The target is a bacterial protein with a cro/C1-type helix-turn-helix domain, and the binder is a nanobody.

Target sequence: MYKEICTVDYKTLGQNIRRLRVTQGFRQEDLAEKCGCTTSHIGQIENGRVKPSLEMTVRIANALNATTDQLLAHEFSRPEKIYLKEIAERIEKYPVSKRILACEGFNTYLDSLGKFSKT

Starting nanobody: QVQLVESGGGLAQAGGSLRLSCAASGRTDGIETAAWFRQPPGKEREFVAAGFRSDGSTYYADSVKGRFTISRDNAKNTVYLQMNSLKPEDTAVYYCAALVVDPYDDDRYHIYWGQGTQVTVSS

Modelled complex:
Amino acid sequence: MYKEICTVDYKTLGQNIRRLRVTQGFRQEDLAEKCGCTTSHIGQIENGRVKPSLEMTVRIANALNATTDQLLAHEFSRPEKIYLKEIAERIEKYPVSKRILACEGFNTYLDSLGKFSKT
Amino acid sequence: QVQLVESGGGLAQAGGSLRLSCAASGRTDGIETAAWFRQPPGKEREFVAAGFRSDGSTYYADSVKGRFTISRDNAKNTVYLQMNSLKPEDTAVYYCAALVVDPYDDDRYHIYWGQGTQVTVSS
């Protein structure tokens, strides 16, 4: 039937939220305060028991200094594009000569990756 | 309540290895996540590594990937951090942390911290 129609994996979303919160050392109440919701609501979201609204998802991402893409990377067919966008933004902060050097380095790394991963 | 006690810190040479231990006592059956943080001299505490019971996944800060390994011995209620290829910038007080589910609300989690163990890496 239509049960495979596109739905967000809220269990994985909740796990990503918990992981980012833990790596930042935040308690659930700290995150709840930043998002303007109850601690119980954060816990339910982290355990995948409730579906946060788009607005709440954005609030959570902002509170964790993350993008919604970082929370939802598991839902994209091409997750590497999200990371490549982040890399591009990081290198834009350098002078042109260093940006060119970085891109040359990326290509060298990619050539090596195919050979190195065999060992 | 959970109490965490770190051990295994000390002085090491650059390129050397240390293994930190974090012994948990009290209500240890509720521990969902074990993690290591560190506070370098004059800096804020930063994440090092975490292990999640729910899916067995592990995560590492970029600065320690490939050099540090988090592991757990459930029989001993002990979490380890194997630190290889040590660098002087790994010098810090290392803290163990545990995310523990509330006994009455399975959507509520509490973070417990150890007292810390000093790691010093000389060049």

Numbering runs sequentially along each chain, with no antibody scheme. The site spans the target helix carrying R18, R19, R21, V22 and T23, the G25–R27 loop, Q28 and E29 just beyond it, and a stretch from T39 to R49. The nanobody meets this arginine-rich surface mostly through CDR3, helped by CDR2 and the framework.

None of these nanobodies has been made or assayed; structures and binding outcomes alike are predictions. Each trial starts from the best design so far, which I call the reference.

## Trial 1: I111F

I111 in CDR3 rests against target R27, and I111F puts an aromatic ring there. I'd call it a predicted loser for binding. The variant cannot be placed confidently on the target, so contacts offer no explanation, and I111 stays.

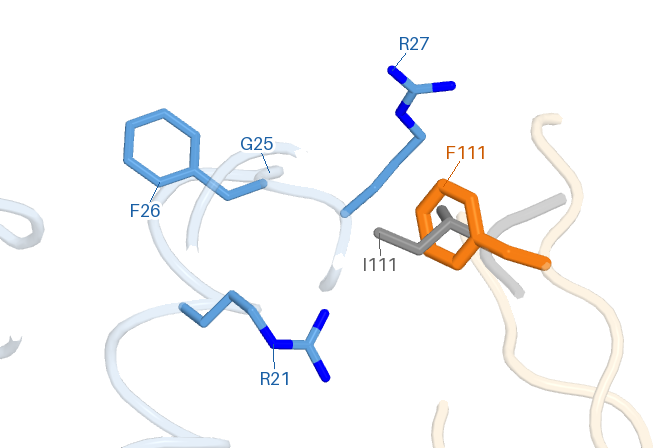
I111F overlaid on the reference pose, with the old side chain gray, the new one orange, and target R21, G25, F26 and R27 blue. Dashes in these pictures mark polar contacts in a single prediction; some don't hold up in repeat predictions, and the text doesn't count them.

## Trial 2: D106P

D106P replaces a CDR3 aspartate that has a salt bridge to target R49 and a backbone hydrogen bond to target N47. Versus the reference, this variant is expected to be the weaker binder. No reliable complex emerges, though losing the charge pair may contribute.

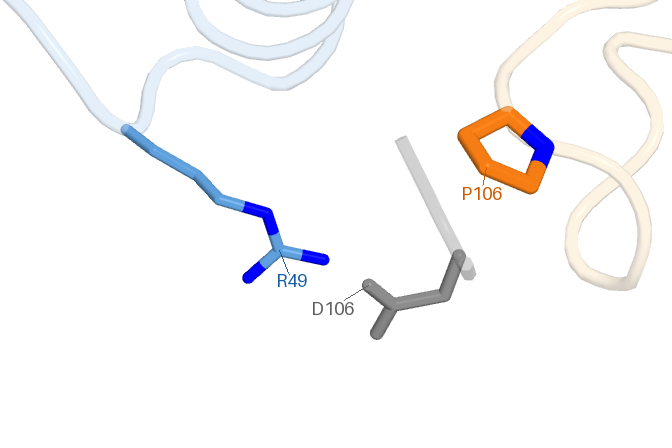
D106P overlaid on the reference pose beside target R49.

## Trial 3: Y109D

Y109D exchanges a CDR3 ring for a short acid. The tyrosine lies against target R18 and Q28, with a hydrogen bond to N47 and a backbone one to Q28. Modelling suggests far better binding, and this becomes the reference.

D109 keeps the Q28 interactions and forms a salt bridge with target R21. That pairing apparently outweighs the nearby negative charge of target E46, the lost tyrosine contacts, and looser packing by binder L99 and I111.

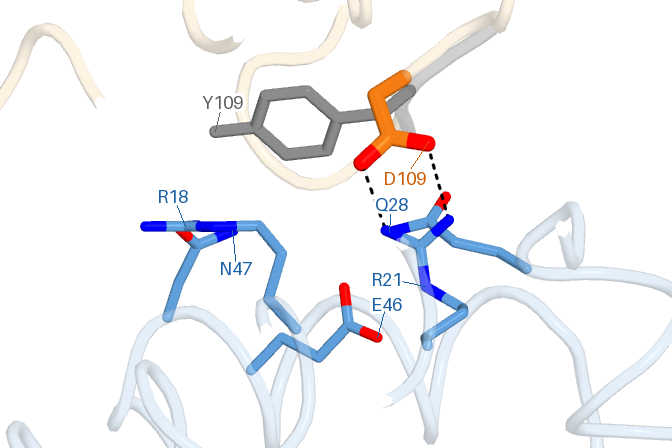
Y109D among target R18, R21, Q28, E46 and N47.

## Trial 4: Y59Q+D107Y

Y59Q changes a CDR2 residue leaning on target R19. D107Y changes a CDR3 residue that sits against target G43 and Q44, pairs with R49, and hydrogen-bonds to N47 and, through backbone, Q28. Against the target, the variant is predicted to perform on par with the reference, which stays.

Q59 only grazes target T23. Y107 gives up the salt bridge but covers target S40, G43, Q44 and N47, with backbone bonds to Q28 and N47. Binder D106 and R108 lose contacts, while binder S54, D55 and S57 gain polar ones with target R19. The gains and losses plausibly cancel.

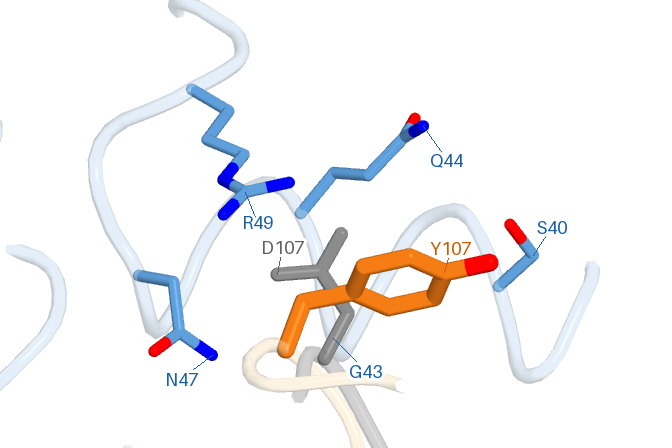
D107Y with target S40, G43, Q44, N47 and R49.

## Trial 5: D109E

D109E adds one methylene to the acid paired with target R21. The computed binding outcome, relative to the reference, is a large loss. The variant finds no dependable pose. Since the charge is unchanged, I suspect that reach matters, with target E46 so close.

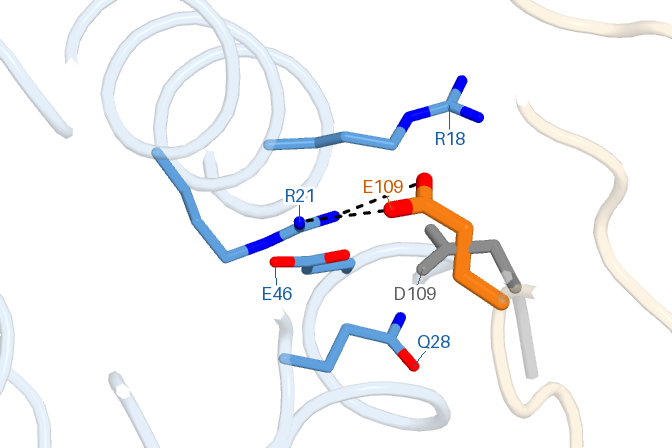
D109E near target R18, R21, Q28 and E46.

## Trial 6: D109Q

D109Q puts a longer, neutral amide where the aspartate engages target R21 and Q28. On the prediction, I'd call this a loser by a wide margin. Q109 touches and hydrogen-bonds to Q28, but the salt bridge is gone, which is probably the main cost. Elsewhere, binder F52 and I111 gain packing with target V22 and R27, while binder F37 leaves target T23.

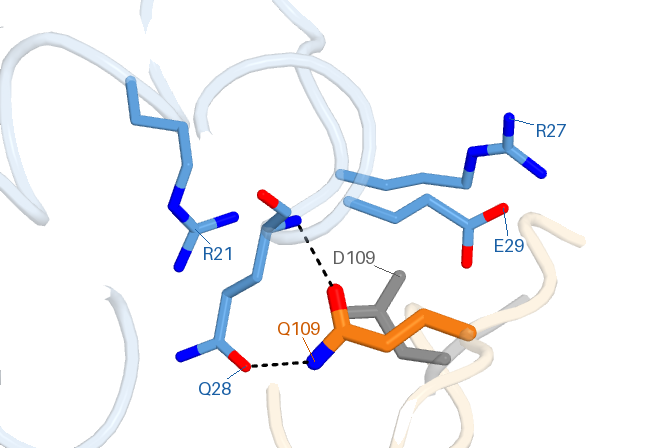
D109Q with target R21, R27, Q28 and E29, the old binder overlaid on the new pose.

## Trial 7: R108E

R108 in CDR3 pairs with target E29 and lies against T39; R108E reverses its charge. Versus the reference, the variant is predicted to be much the weaker binder. Its placement is uncertain, but an acid facing E29 would likely turn attraction into repulsion.

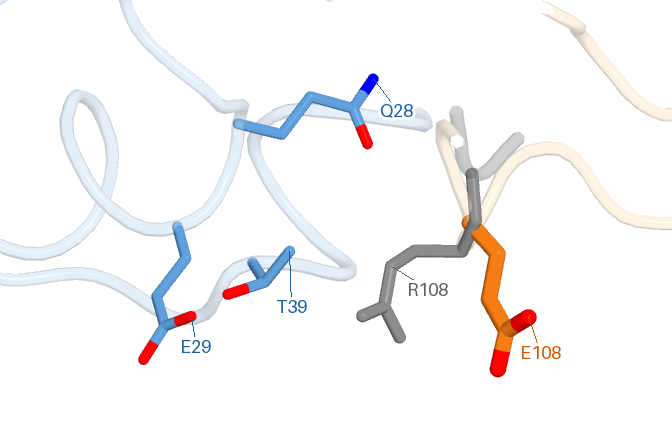
R108E beside target Q28, E29 and T39.

## Trial 8: D107R

D107R makes the opposite reversal, at the aspartate held by target N47 and R49. The calculation suggests far poorer binding. There is no trustworthy pose to inspect, though a long cation would presumably sit badly next to R49.

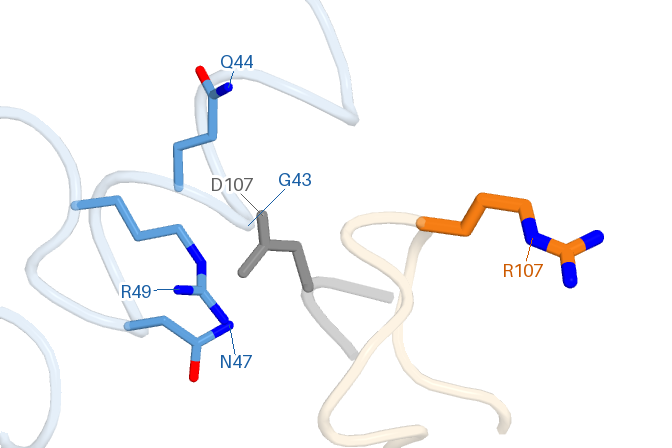
D107R overlaid on the reference pose with target G43, Q44, N47 and R49.

## Trial 9: D107E+D109N

D107E lengthens the acid paired with target R49, and D109N neutralizes the one paired with target R21. Against the target, the modelled variant performs far worse than the reference. Its contacts cannot be assigned with confidence, and this trial alone cannot divide the cost between the substitutions.

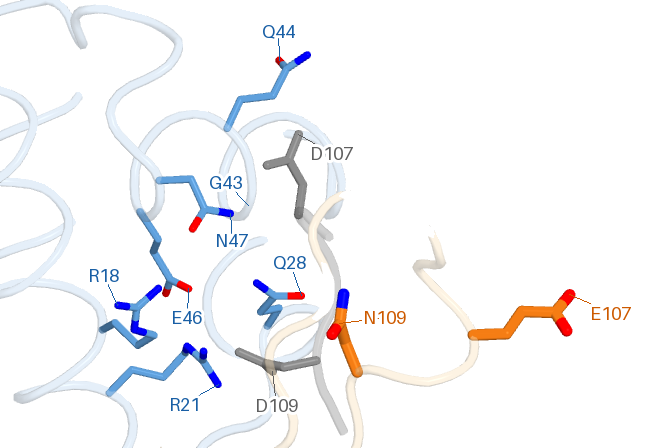
D107E+D109N overlaid on the reference pose with target R18, R21, Q28, G43, Q44, E46 and N47.

## Trial 10: A34V+D109Y

A34V enlarges a CDR1 residue with no consistent target contact, while D109Y returns the partner of target R21 to tyrosine. The predicted outcome for binding is a large loss against the reference. No convincing complex results. Undoing trial 3 could account for that, although A34V may contribute.

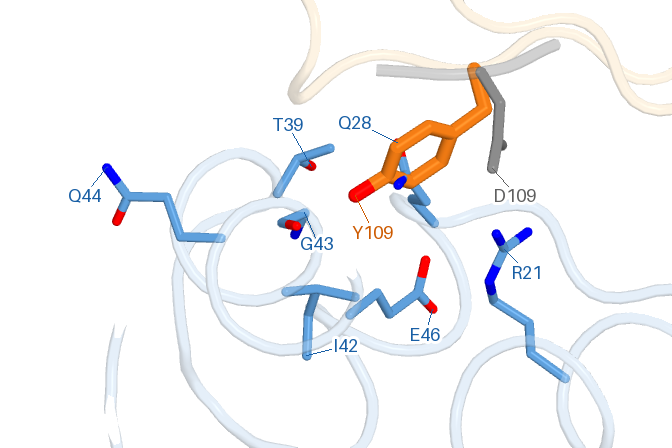
D109Y overlaid on the reference pose with target R21, Q28, T39, I42, G43, Q44 and E46.

## Trial 11: D107E

D107E now comes alone, extending the acid that contacts target G43, Q44, N47 and R49. I'd call it a heavy loser for predicted binding. The pose is again unresolved; perhaps this version of the loop cannot position a longer acid. Evidently D107E could have produced the loss in trial 9 without D109N.

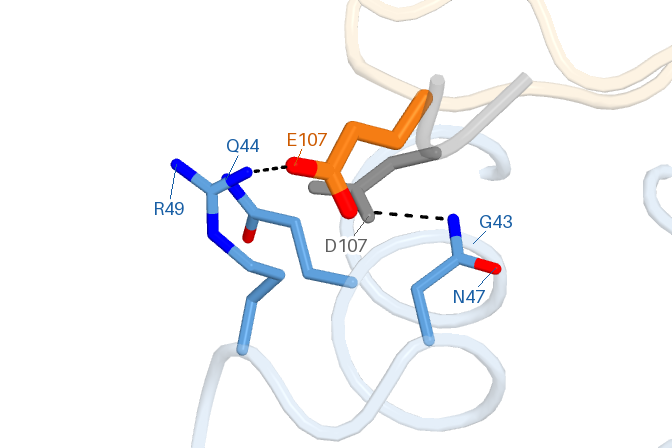
D107E among target G43, Q44, N47 and R49.

## Trial 12: D106P+I111F

D106P+I111F combines the first two substitutions. In the current reference, D106 engages target N47 and R49, while I111 only brushes target R21 and the G25–R27 loop. Modelling suggests better binding, and both are carried forward.

P106 makes little contact, but F111 settles against target V22, G25, F26 and R27. Binder F52 and L99 also gain packing with target V22 and R18, respectively. The broader packing may explain the gain. Each substitution was unfavorable alone in the starting design, so their value seems to depend on each other, on binder D109, or on both.

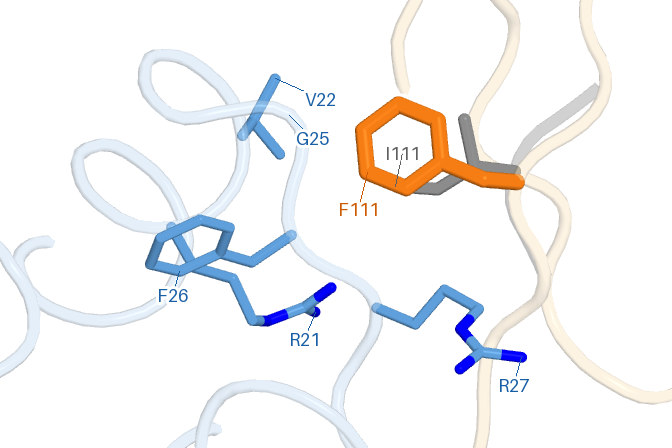
I111F with target R21, V22, G25, F26 and R27.

## Trial 13: T33A+L99D

T33A trims a CDR1 residue that skims target V22, and L99D puts an acid where a CDR3 leucine leans on target R18. Against the target, this variant is predicted to outperform the reference, and it takes its place.

D99 forms salt bridges with target R18 and R21, and both new residues touch target V22. Binder D109 now pairs with R18 too. Smaller shifts go both ways: P106 gains a backbone bond to target N47, while D107 loses its own to target Q28. Matching the two arginines with acids is an attractive explanation, but neither substitution is tried alone.

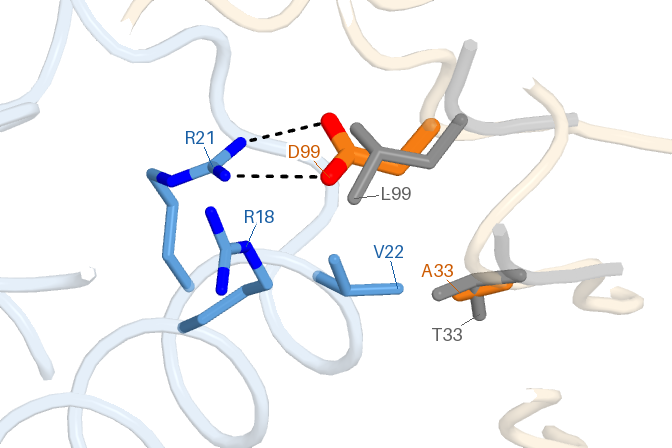
T33A+L99D beside target R18, R21 and V22.

## Trial 14: A33S+F52N

A33S+F52N makes two nonpolar residues polar: A33 against target V22, and F52 of CDR2 against target R19 and V22. The computed binding outcome, compared with the reference, is a loss. S33 still touches V22, whereas N52 has no lasting contact. That points toward the missing ring, without clearing the serine.

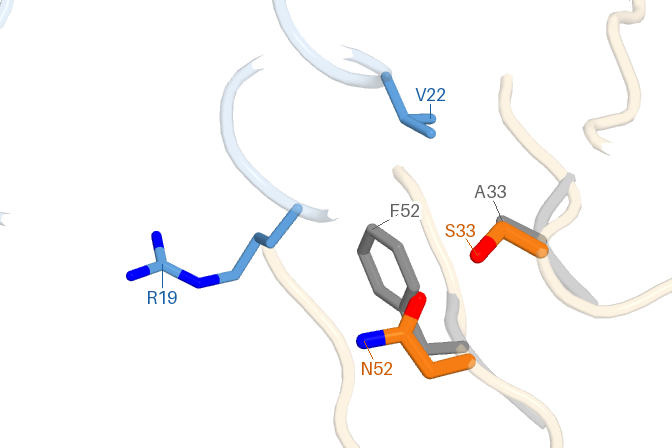
A33S+F52N with target R19 and V22.

## Trial 15: D107S+D109Y

D107S+D109Y removes two acids, the first paired with target R49 and the second with target R18 and R21. I'd call the pair about neutral for predicted binding, and the reference stands.

S107 lies against target G43 and N47, Y109 against target R18 and Q28, and both make backbone bonds to Q28. Tyrosine may be tolerable now because binder D99 supplies a charge partner for R18 and R21, though the serine could also play a part.

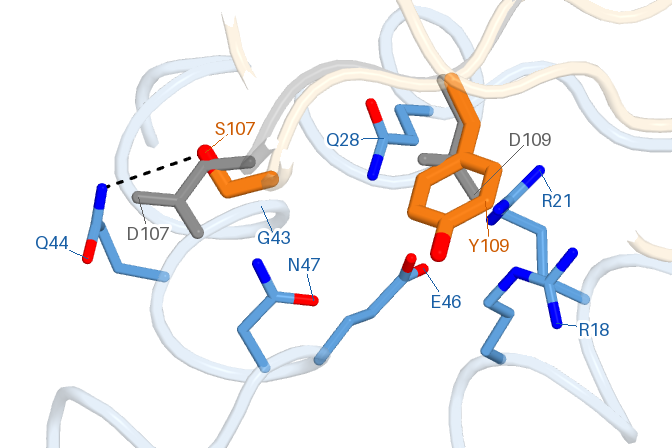
D107S+D109Y among target R18, R21, Q28, G43, Q44, E46 and N47.

## Trial 16: D107E

D107E is applied to the current reference, where the aspartate still bonds to target N47 and R49. The variant is expected to be about as good a binder, and it is not adopted. E107 keeps the R49 salt bridge and touches target Q44 and N47, although both it and P106 lack the earlier hydrogen bonds to N47. Given trial 11, I infer that better anchoring elsewhere makes this position more forgiving.

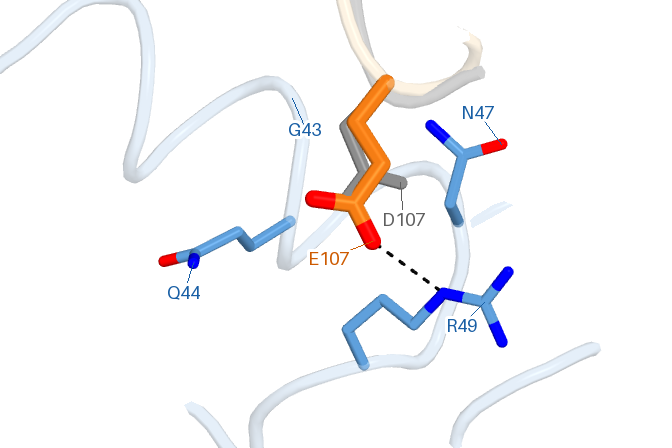
D107E beside target G43, Q44, N47 and R49.

## What this target wants

The best design comes from trial 13 and carries T33A+L99D+D106P+Y109D+I111F. It is predicted to bind far better than the start, with a confidently modelled interface.

Final nanobody: QVQLVESGGGLAQAGGSLRLSCAASGRTDGIEAAAWFRQPPGKEREFVAAGFRSDGSTYYADSVKGRFTISRDNAKNTVYLQMNSLKPEDTAVYYCAADVVDPYDPDRDHFYWGQGTQVTVSS

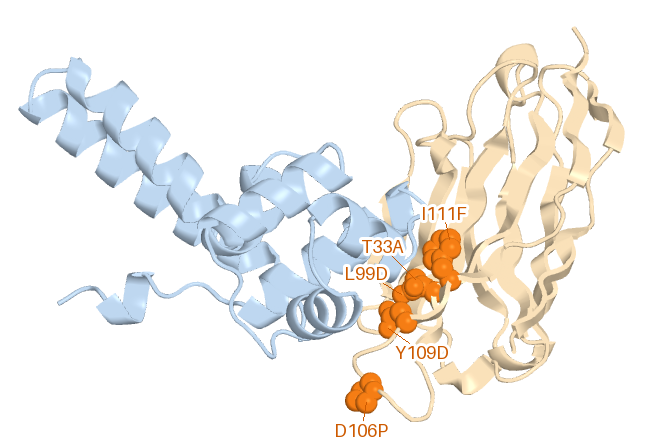
The final complex, with the target pale blue, the binder pale orange, and side chains that differ from the start as orange spheres.

The predictions favor short acids at binder positions 99 and 109, facing target R18 and R21, and an arginine at 108 for target E29. Aspartate at 107 suits target N47 and R49, though tyrosine, serine and glutamate each appear in a variant that holds level. Around these charges, the favored surface is nonpolar: binder A33, F52 and F111 surround target V22, binder F52 and Y59 lie along target R19, and framework F37, F47 and W113 cover target T23 to G25. Binder P106 and F111 are supported only as a pair, added with D109 in place.

The models argue against reversing the charge at binder position 107 or 108, and against making 33 and 52 polar together. They also disfavor replacing D109, even with glutamate, while it is the only acid paired with target R21. Tolerance depends on the rest of the interface, so a substitution is worth judging again once its neighbors have changed.